The target is an FCD domain-containing protein from Actinomycetes.

Target sequence: MSPRADAKPTNADRVYEQIRADIFAAVLEPGSRLKFPELCAGYGTSVGVAREALSRLVADRLVRFQPRLGYSVAELSHAELVDITLARVEIEGATFRLAVTHGDVGWESEILAAHHRLSRIDTAQFTASAKVLDDWYLAHGAFHHALLTGCPSTRMIEVSSRLREESELYRRWAGPLGNENDRDVAGEHRAILDAALERDADRAAELLRDHIARTTQVLLSGVGAAEGPDAEGPDAEASARTERSERTKP

Starting binder: MSKSERQQLLFQLFQLKLKLYRLKIRLAQARKNAGNKNVSIEDVIYAMRQLEEKIEETKEEIREVRRMLR

Here is the predicted structure of the unmutated complex.
Amino acid sequence: MSPRADAKPTNADRVYEQIRADIFAAVLEPGSRLKFPELCAGYGTSVGVAREALSRLVADRLVRFQPRLGYSVAELSHAELVDITLARVEIEGATFRLAVTHGDVGWESEILAAHHRLSRIDTAQFTASAKVLDDWYLAHGAFHHALLTGCPSTRMIEVSSRLREESELYRRWAGPLGNENDRDVAGEHRAILDAALERDADRAAELLRDHIARTTQVLLSGVGAAEGPDAEGPDAEASARTERSERTKP
Amino acid sequence: MSKSERQQLLFQLFQLKLKLYRLKIRLAQARKNAGNKNVSIEDVIYAMRQLEEKIEETKEEIREVRRMLR
């Protein structure tokens, strides 16, 4: 997503992208500690480069730095997801409205192409192929990003994208398919695209806001309604699953 | 088992399979770092052990979810 895509990738860029991808895939689990010896050995890098990469991930809110505790993967919580969703609805919705108003024909071509790539992924193969699921996540993110790029404000695009990526952590970790069978996600994407191409900016933004809000409702219902000590949302569920695996390993 | 419960377990299975896939990639990459002058061999061995342990845990989680789906 960087506006400086023509710059040569640095070693810090590589390490950043690798750690980021491993956070989204739960190789580095929400709430887990990030220790420099393990990072350096696992990613083939020095402490200085790893620290630079982690600092960027802290700015993305995917990693947390705590005095005396060091770096850890961001924790998941119902309260944080709700707050992120509120921000996304307002900011990403406004960004998309401007994109629909100001986007040119090049932008129209980009959102059509991104939607086409997403629509061609056979979701029936998710059980059979982790690669197909990974491809879907990439295409899904690319579609949502493409929708925003018609906005004339680079800063609005960047803030919206950061918020969306932060919420993606919840989808990856707490995103059960709860009510997904009763929800036509592909139809929602097509309706958003159609409204954008018709240049109905108010309708397009409304559809996107509803899509974002509904996704959060599905994520929250999938984690369960319990708010007790053991059910603090996706992070508590992930921690309990990890502890249960270690204690009950066959 | 309800239809909703089955769908929840299928999603868990998808995510665990993706996690396992990337863990194996990470392990292969860690092995390559044994010759990297920027890292000690002791740290590489430790990282590999941690990744191998996580791989086995993830495989067991997959087996458990599959048992619940039967």
């Amino acid at each position: 997503m960087s506006p400086r895509a023509d710059a040569k990738p640095t070693n810090a860029d590589r390490v950043y992208e690798q750690i980021r991808a491993d956070i989204f895939a739960a190789v580095l689990e929400p709430g887990s500690r990030l220790k420099f010896p393990e990072l350096c050995a696992g990613y083939g890098t020095s402490v200085g480069v790893a620290r630079e990469a982690l600092s960027r991930l802290v700015a993305d809110r995917l990693v947390r730095f705590q005095p005396r505790l060091g770096y850890s993967v961001a924790e998941l919580s119902h309260a944080e997801l709700v707050d992120i969703t509120l921000a996304r609805v307002e900011i990403e919705g406004a960004t998309f409205r401007l994109a629909v108003t100001h986007g040119d024909v090049g932008w129209e071509s980009e959102i059509l192409a991104a939607h086409h790539r997403l629509s061609r992924i056979d979701t029936a193969q998710f059980t059979a192929s982790a690669k197909v699921l990974d491809d879907w996540y990439l295409a899904h993110g690319a579609f949502h990003h493409a929708l925003l790029t018609g906005c004339p404000s680079t800063r609005m695009i960047e803030v919206s994208s950061r918020l969306r990526e932060e919420s993606e952590l919840y989808r990856r970790w707490a995103g059960p398919l709860g009510n997904e069978n009763d929800r036509d996600v592909a139809g929602e994407h097509r309706a958003i695209l159609d409204a954008a191409l018709e240049r109905d900016a108010d309708r397009a933004a409304e559809l996107l806001r509803d899509h974002i809000a509904r996704t959060t409702q599905v994520l929250l219902s999938g984690v369960g309604a319990a708010e007790g000590p053991d059910a603090e949302g996706p992070d508590a569920e992930a921690s309990a699953r990890t502890e249960r695996s270690e204690r009950t390993k066959p | 088992m309800s239809k909703s419960e089955r769908q929840q377990l299928l999603f868990q299975l998808f995510q665990l399979k993706l996690k396992l896939y990337r863990l194996k990639i990470r392990l292969a990459q860690a092995r390559k770092n044994a010759g990297n002058k920027n890292v000690s061999i002791e740290d590489v061995i430790y990282a590999m052990r941690q990744l191998e342990e996580k791989i086995e845990e993830t495989k067991e989680e997959i087996r458990e979810v599959r048992r619940m789906l039967r």

Every structure and outcome described here is a computed prediction, and none has been measured in the lab.

What does K19M+A47Q do to the starting binder, our first working design? The pair is predicted to be harmful. Methionine still rests against the target's A26, but lacks the charge for K19's salt bridge to target E29. On the binder's second helix, Q47 gains contact with target E38, apparently too little to compensate.

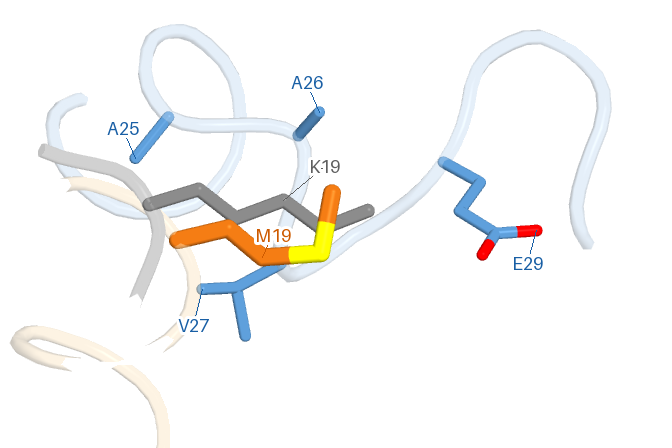
K19M beside target A26 and E29, with the old side chain in gray, the new one in orange and target residues in blue. The close-ups each come from a single predicted structure, whose polar contacts are dashed; the text goes by what most predictions agree on, which may be fewer bonds.

How does L10Q+L18I fare? By the model, this mutant is far less likely to bind. On the binder's first helix, L18 nestles among target A130, L133, D134 and Y137, whereas I18 here reaches only A130. Q10 picks up target T127. The lost packing may explain the drop in this setting, though neither replacement is tested alone.

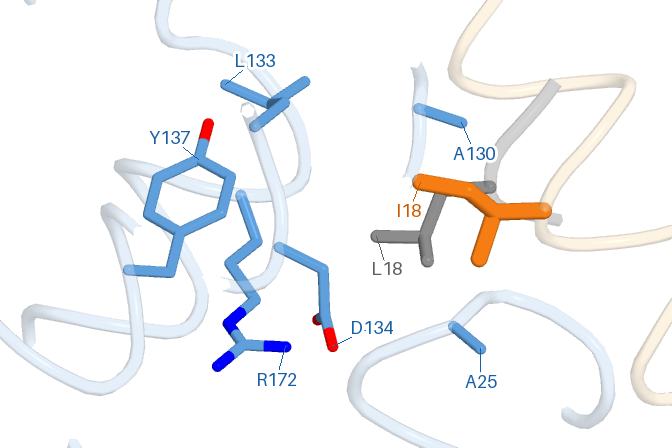
L18I among target A130, L133, D134 and Y137.

What about R22A+E60K? It is expected to reduce affinity. The binder's R22 lies along target A21 and A25 and forms a salt bridge with target D22, while the short, neutral alanine only grazes the surface. Binder V44 also loses target A41. Position 60 has no lasting contact either way, so the missing arginine is the likelier cause.

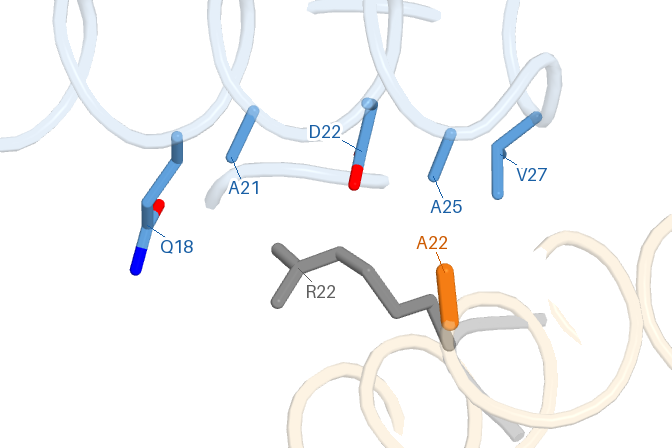
R22A near target A21, D22 and A25.

Does F11L+L23F change the picture? It is predicted to be very damaging. In the working design, F11 sits against target G175, P176 and L177, and L23 against target V27. Both positions stay hydrophobic, but one shrinks and the other grows. The mutant cannot be placed reliably on the target, so its contacts cannot say which replacement matters.

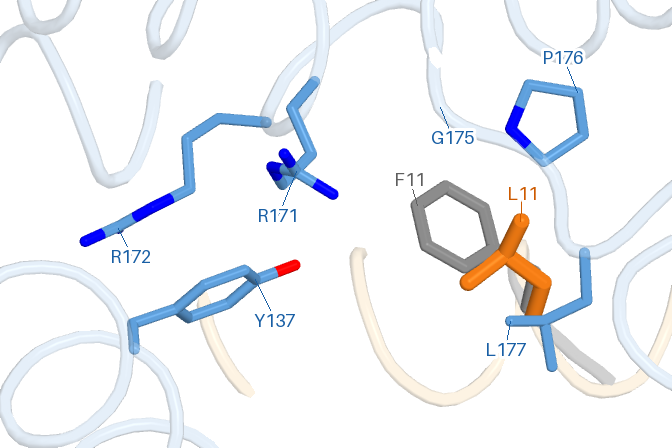
F11L overlaid on the working design's pose, near target G175, P176 and L177.

What happens with R26M+E61D? Predicted affinity falls sharply, and no dependable binding arrangement emerges. The binder's R26 pairs with the negatively charged target D22 and leans on target Y43. Methionine is also long and flexible but cannot make that salt bridge. Since binder E61 has no regular target partner, suspicion falls on position 26.

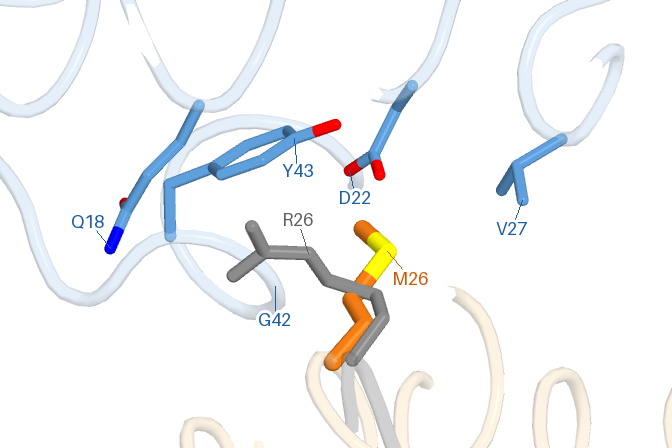
R26M beside target D22 and Y43.

And R26E+N38G? This mutant is much less likely to bind, by the model, and its placement is uncertain. Glutamate would face target D22 with a like charge, plausibly turning attraction into repulsion. The binder's loop residue N38 only brushes target T45 and S46, though glycine's flexibility could also contribute.

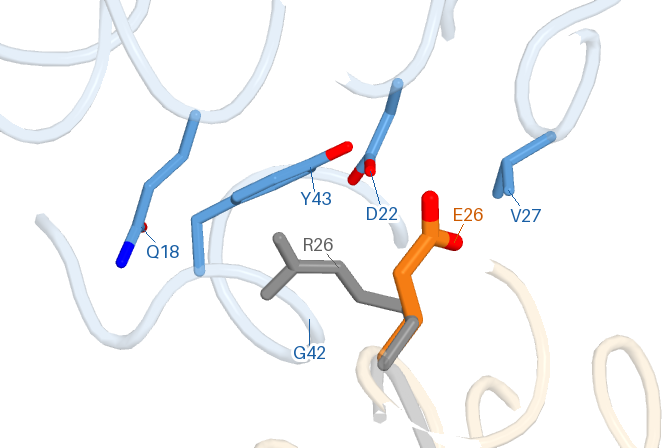
R26E overlaid on the working design's pose, near target D22 and Y43.

Where does F11H+E57V lead? It is predicted to be strongly harmful, leaving no trustworthy complex. Histidine keeps a ring at binder position 11 but is more polar, which may suit the target's P176 and L177 poorly. Binder E57 makes no sustained target contact, although valine, a weaker helix former, might unsettle the second helix.

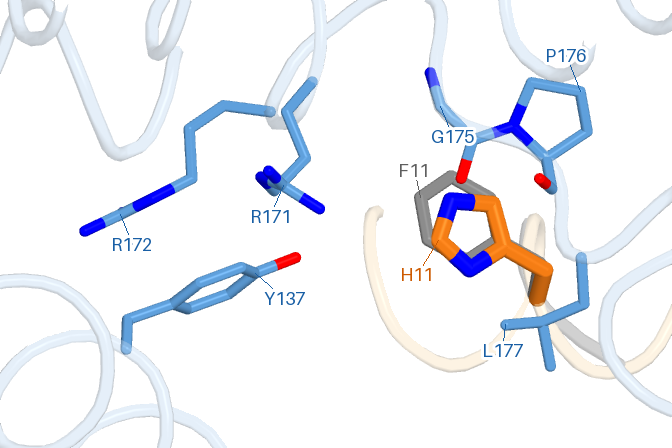
F11H overlaid on the working design's pose, near target P176 and L177.

What comes of K3E+R26Y? A large loss of affinity is expected, again without a clear binding position. Binder K3 only skims target N181, whereas R26 holds the salt bridge to target D22, which tyrosine cannot supply. Methionine, glutamate and tyrosine all point to a need for arginine's charge and reach here, though each comes with a second replacement.

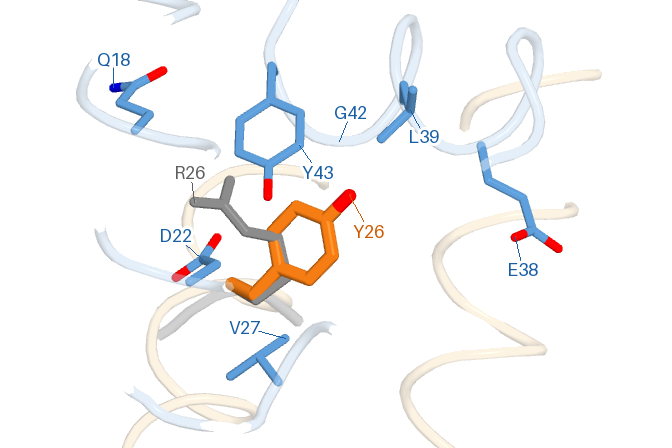
R26Y near target D22, G42 and Y43.

How does the binder respond to F11L+Q15A? The combination is predicted to be damaging. L11 keeps target P176 but loses G175 and L177. Alanine gives up Q15's hydrogen bonds to target Y137 and the backbone of target R172, and binder V44 parts from target A41. Both thinner packing and lost hydrogen bonds may contribute.

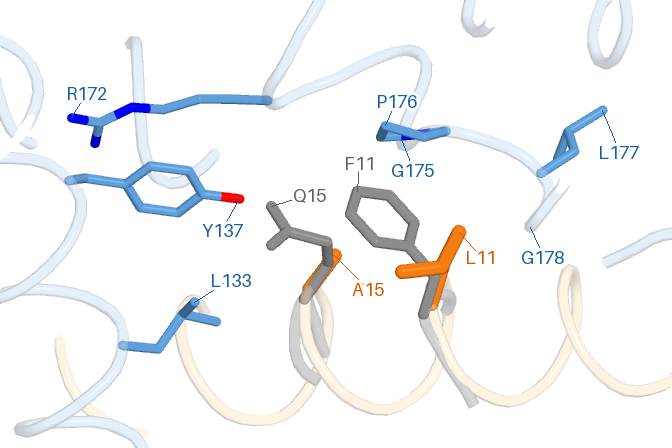
F11L+Q15A near target Y137, R172 and P176.

What is the effect of K3Q+A30M? By the model, binding becomes less likely, so the starting sequence remains the working design. Q3 drops a faint contact with target N181, while M30 presses on target G42, which alanine hardly reached. These small differences do not explain the result.

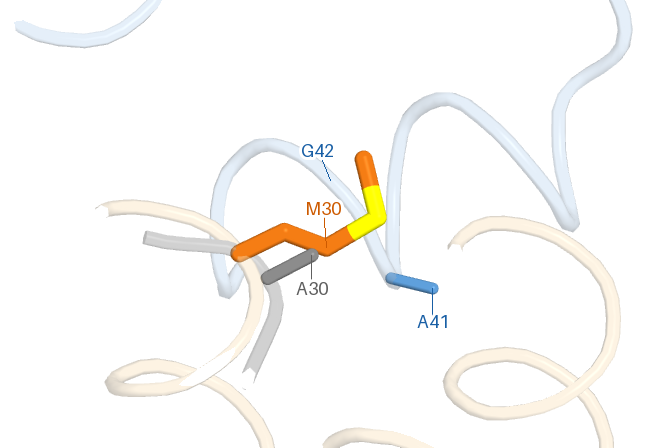
A30M beside target A41 and G42.

What does F14G+L18I bring? It is expected to enhance affinity and becomes the working design. Glycine surrenders most of F14's contact with target F126, T127 and L133, but binder F11 now reaches L133. I18 fits against target A25, A130, L133 and D134, a broader fit than it had alongside L10Q.

Elsewhere, binder Q12 gains target L177 and binder R26 gains target G42, while binder N36 and V44 lose their holds on target G44 and A41. Removing the bulky ring may let the first helix settle differently, although neither replacement can take sole credit.

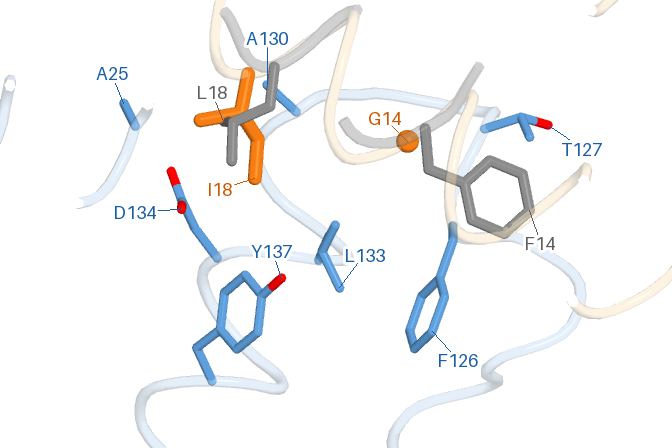
F14G+L18I near target F126, T127, A130 and L133.

On this background, what does L10Q+F11L do? It is predicted to be helpful, and both replacements are carried forward. Q10 rests on target T127, which leucine only brushed, and L11 retains the phenylalanine's contacts with target F126, L133 and P176. Binder Y21 regains target A130, while binder Q12 loses target L177.

Both replacements appeared earlier in mutants that fared poorly. Their partners differ now, and with F14 gone, position 11 occupies a different hydrophobic patch, which leucine may fill adequately.

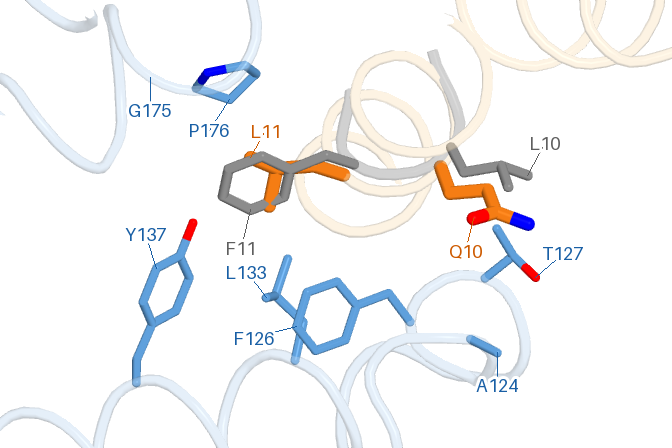
L10Q+F11L near target F126, T127, L133 and P176.

How about R22L+Y46H? This mutant is expected to reduce affinity greatly. L22 loses the salt bridge to target D22 and makes only glancing contacts, and binder Y21 slips off target A130. H46 adds a hydrogen bond to target E38, and binder Q29 adds one to target Q18, but these evidently do not compensate. As with alanine, losing arginine at position 22 looks costly.

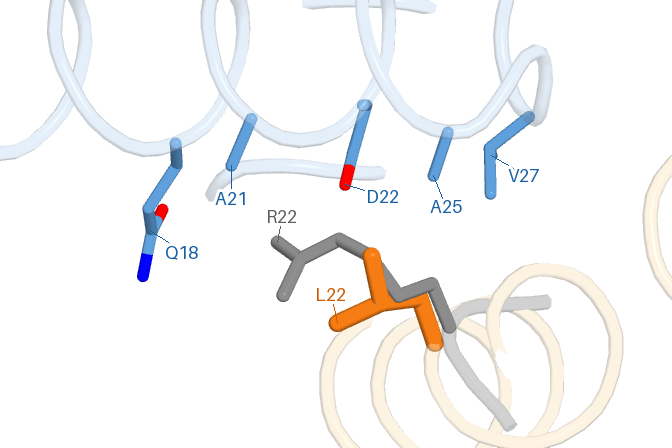
R22L near target A21, D22 and A25.

What follows from K19P+R26E? The pair is predicted to be severely damaging, with no credible bound arrangement. It removes the binder's salt bridges to both target E29 and target D22. Proline also interrupts a helix's backbone hydrogen bonding, so it may distort the main binding helix.

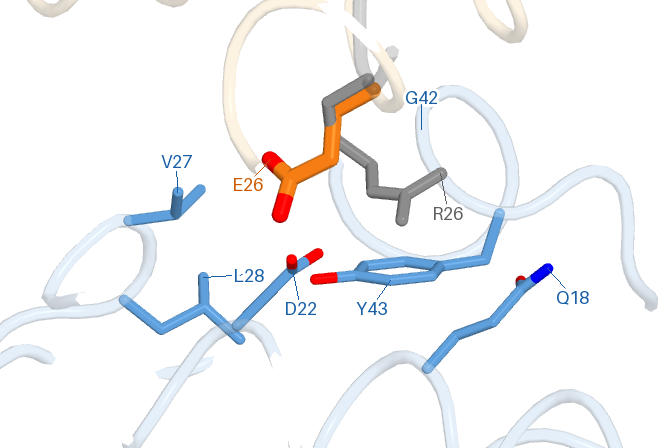
R26E overlaid on the working design's pose, near target D22, G42 and Y43.

What difference does K17L+A47V make? The mutant is more likely to bind, by the model, and becomes the working design. L17 trades lysine's hydrogen bond to the backbone of target T127 for packing across target T127, S129 and A130. V47 meets target E38 and A41, where alanine scarcely reached A41. The added nonpolar contact may outweigh the packing lost between binder Q15 and target Y137, and between binder R22 and target A21.

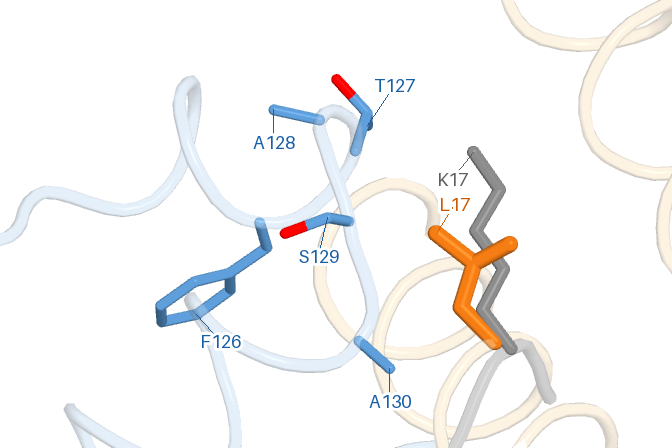
K17L beside target T127, S129 and A130.

How does I18V+L23E compare? It is predicted to be harmful and is not kept. The shorter V18 retains target A130, L133 and D134 but loses Y137. E23 still touches target V27, placing a charge against a hydrophobic side chain. Either could be responsible, despite a new contact between binder Q15 and target L133.

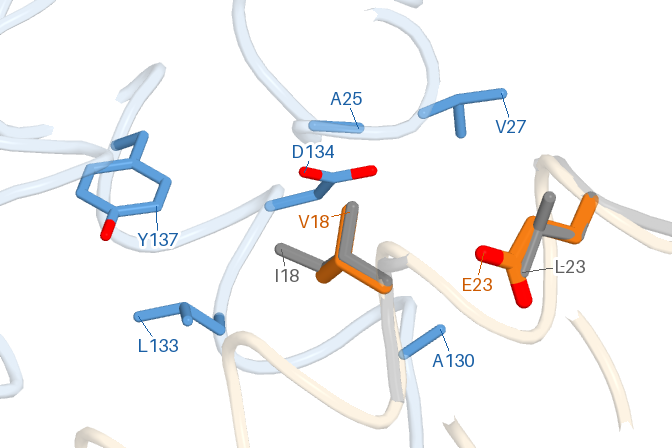
I18V+L23E near target V27, A130, L133 and Y137.

The best design overall carries L10Q+F11L+F14G+K17L+L18I+A47V. By the model, it is far more likely to bind than the starting binder, and its interface is predicted with confidence.

Final sequence: MSKSERQQLQLQLGQLLIKLYRLKIRLAQARKNAGNKNVSIEDVIYVMRQLEEKIEETKEEIREVRRMLR

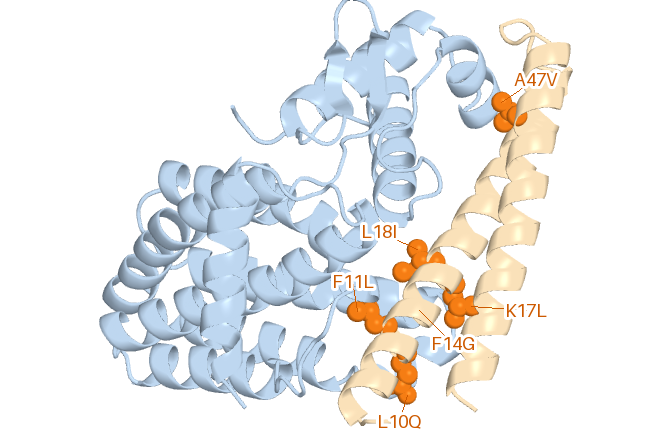
The final complex, with the target in pale blue, the binder in pale orange and side chains that differ from the start as orange spheres.

For this target, the predictions favor a first helix that combines positive charge with compact hydrophobic side chains. Binder R22 and R26 both pair with target D22, and binder K19 pairs with target E29, joined in the final design by K54 from the second helix. Binder L11, L17 and I18 together cover the target patch around F126, A130, L133, Y137 and P176, in combination with a tiny residue at position 14. Binder Q10 rests on target T127, Q15 offers a hydrogen bond to target Y137, and L23 gives target V27 a nonpolar partner. On the second helix, Y46 and the compact V47 cover the surface around target E38 and A41.

The predictions argue against removing or reversing the positive charges at binder positions 19, 22 and 26. More tentatively, since the replacements come in pairs, they disfavor histidine at 11, alanine at 15, valine at 18, proline within the first helix, and a charged or aromatic residue at 23. Leucine at 11 and isoleucine at 18 are favored only in designs that also have glycine at 14, so those positions are best chosen together.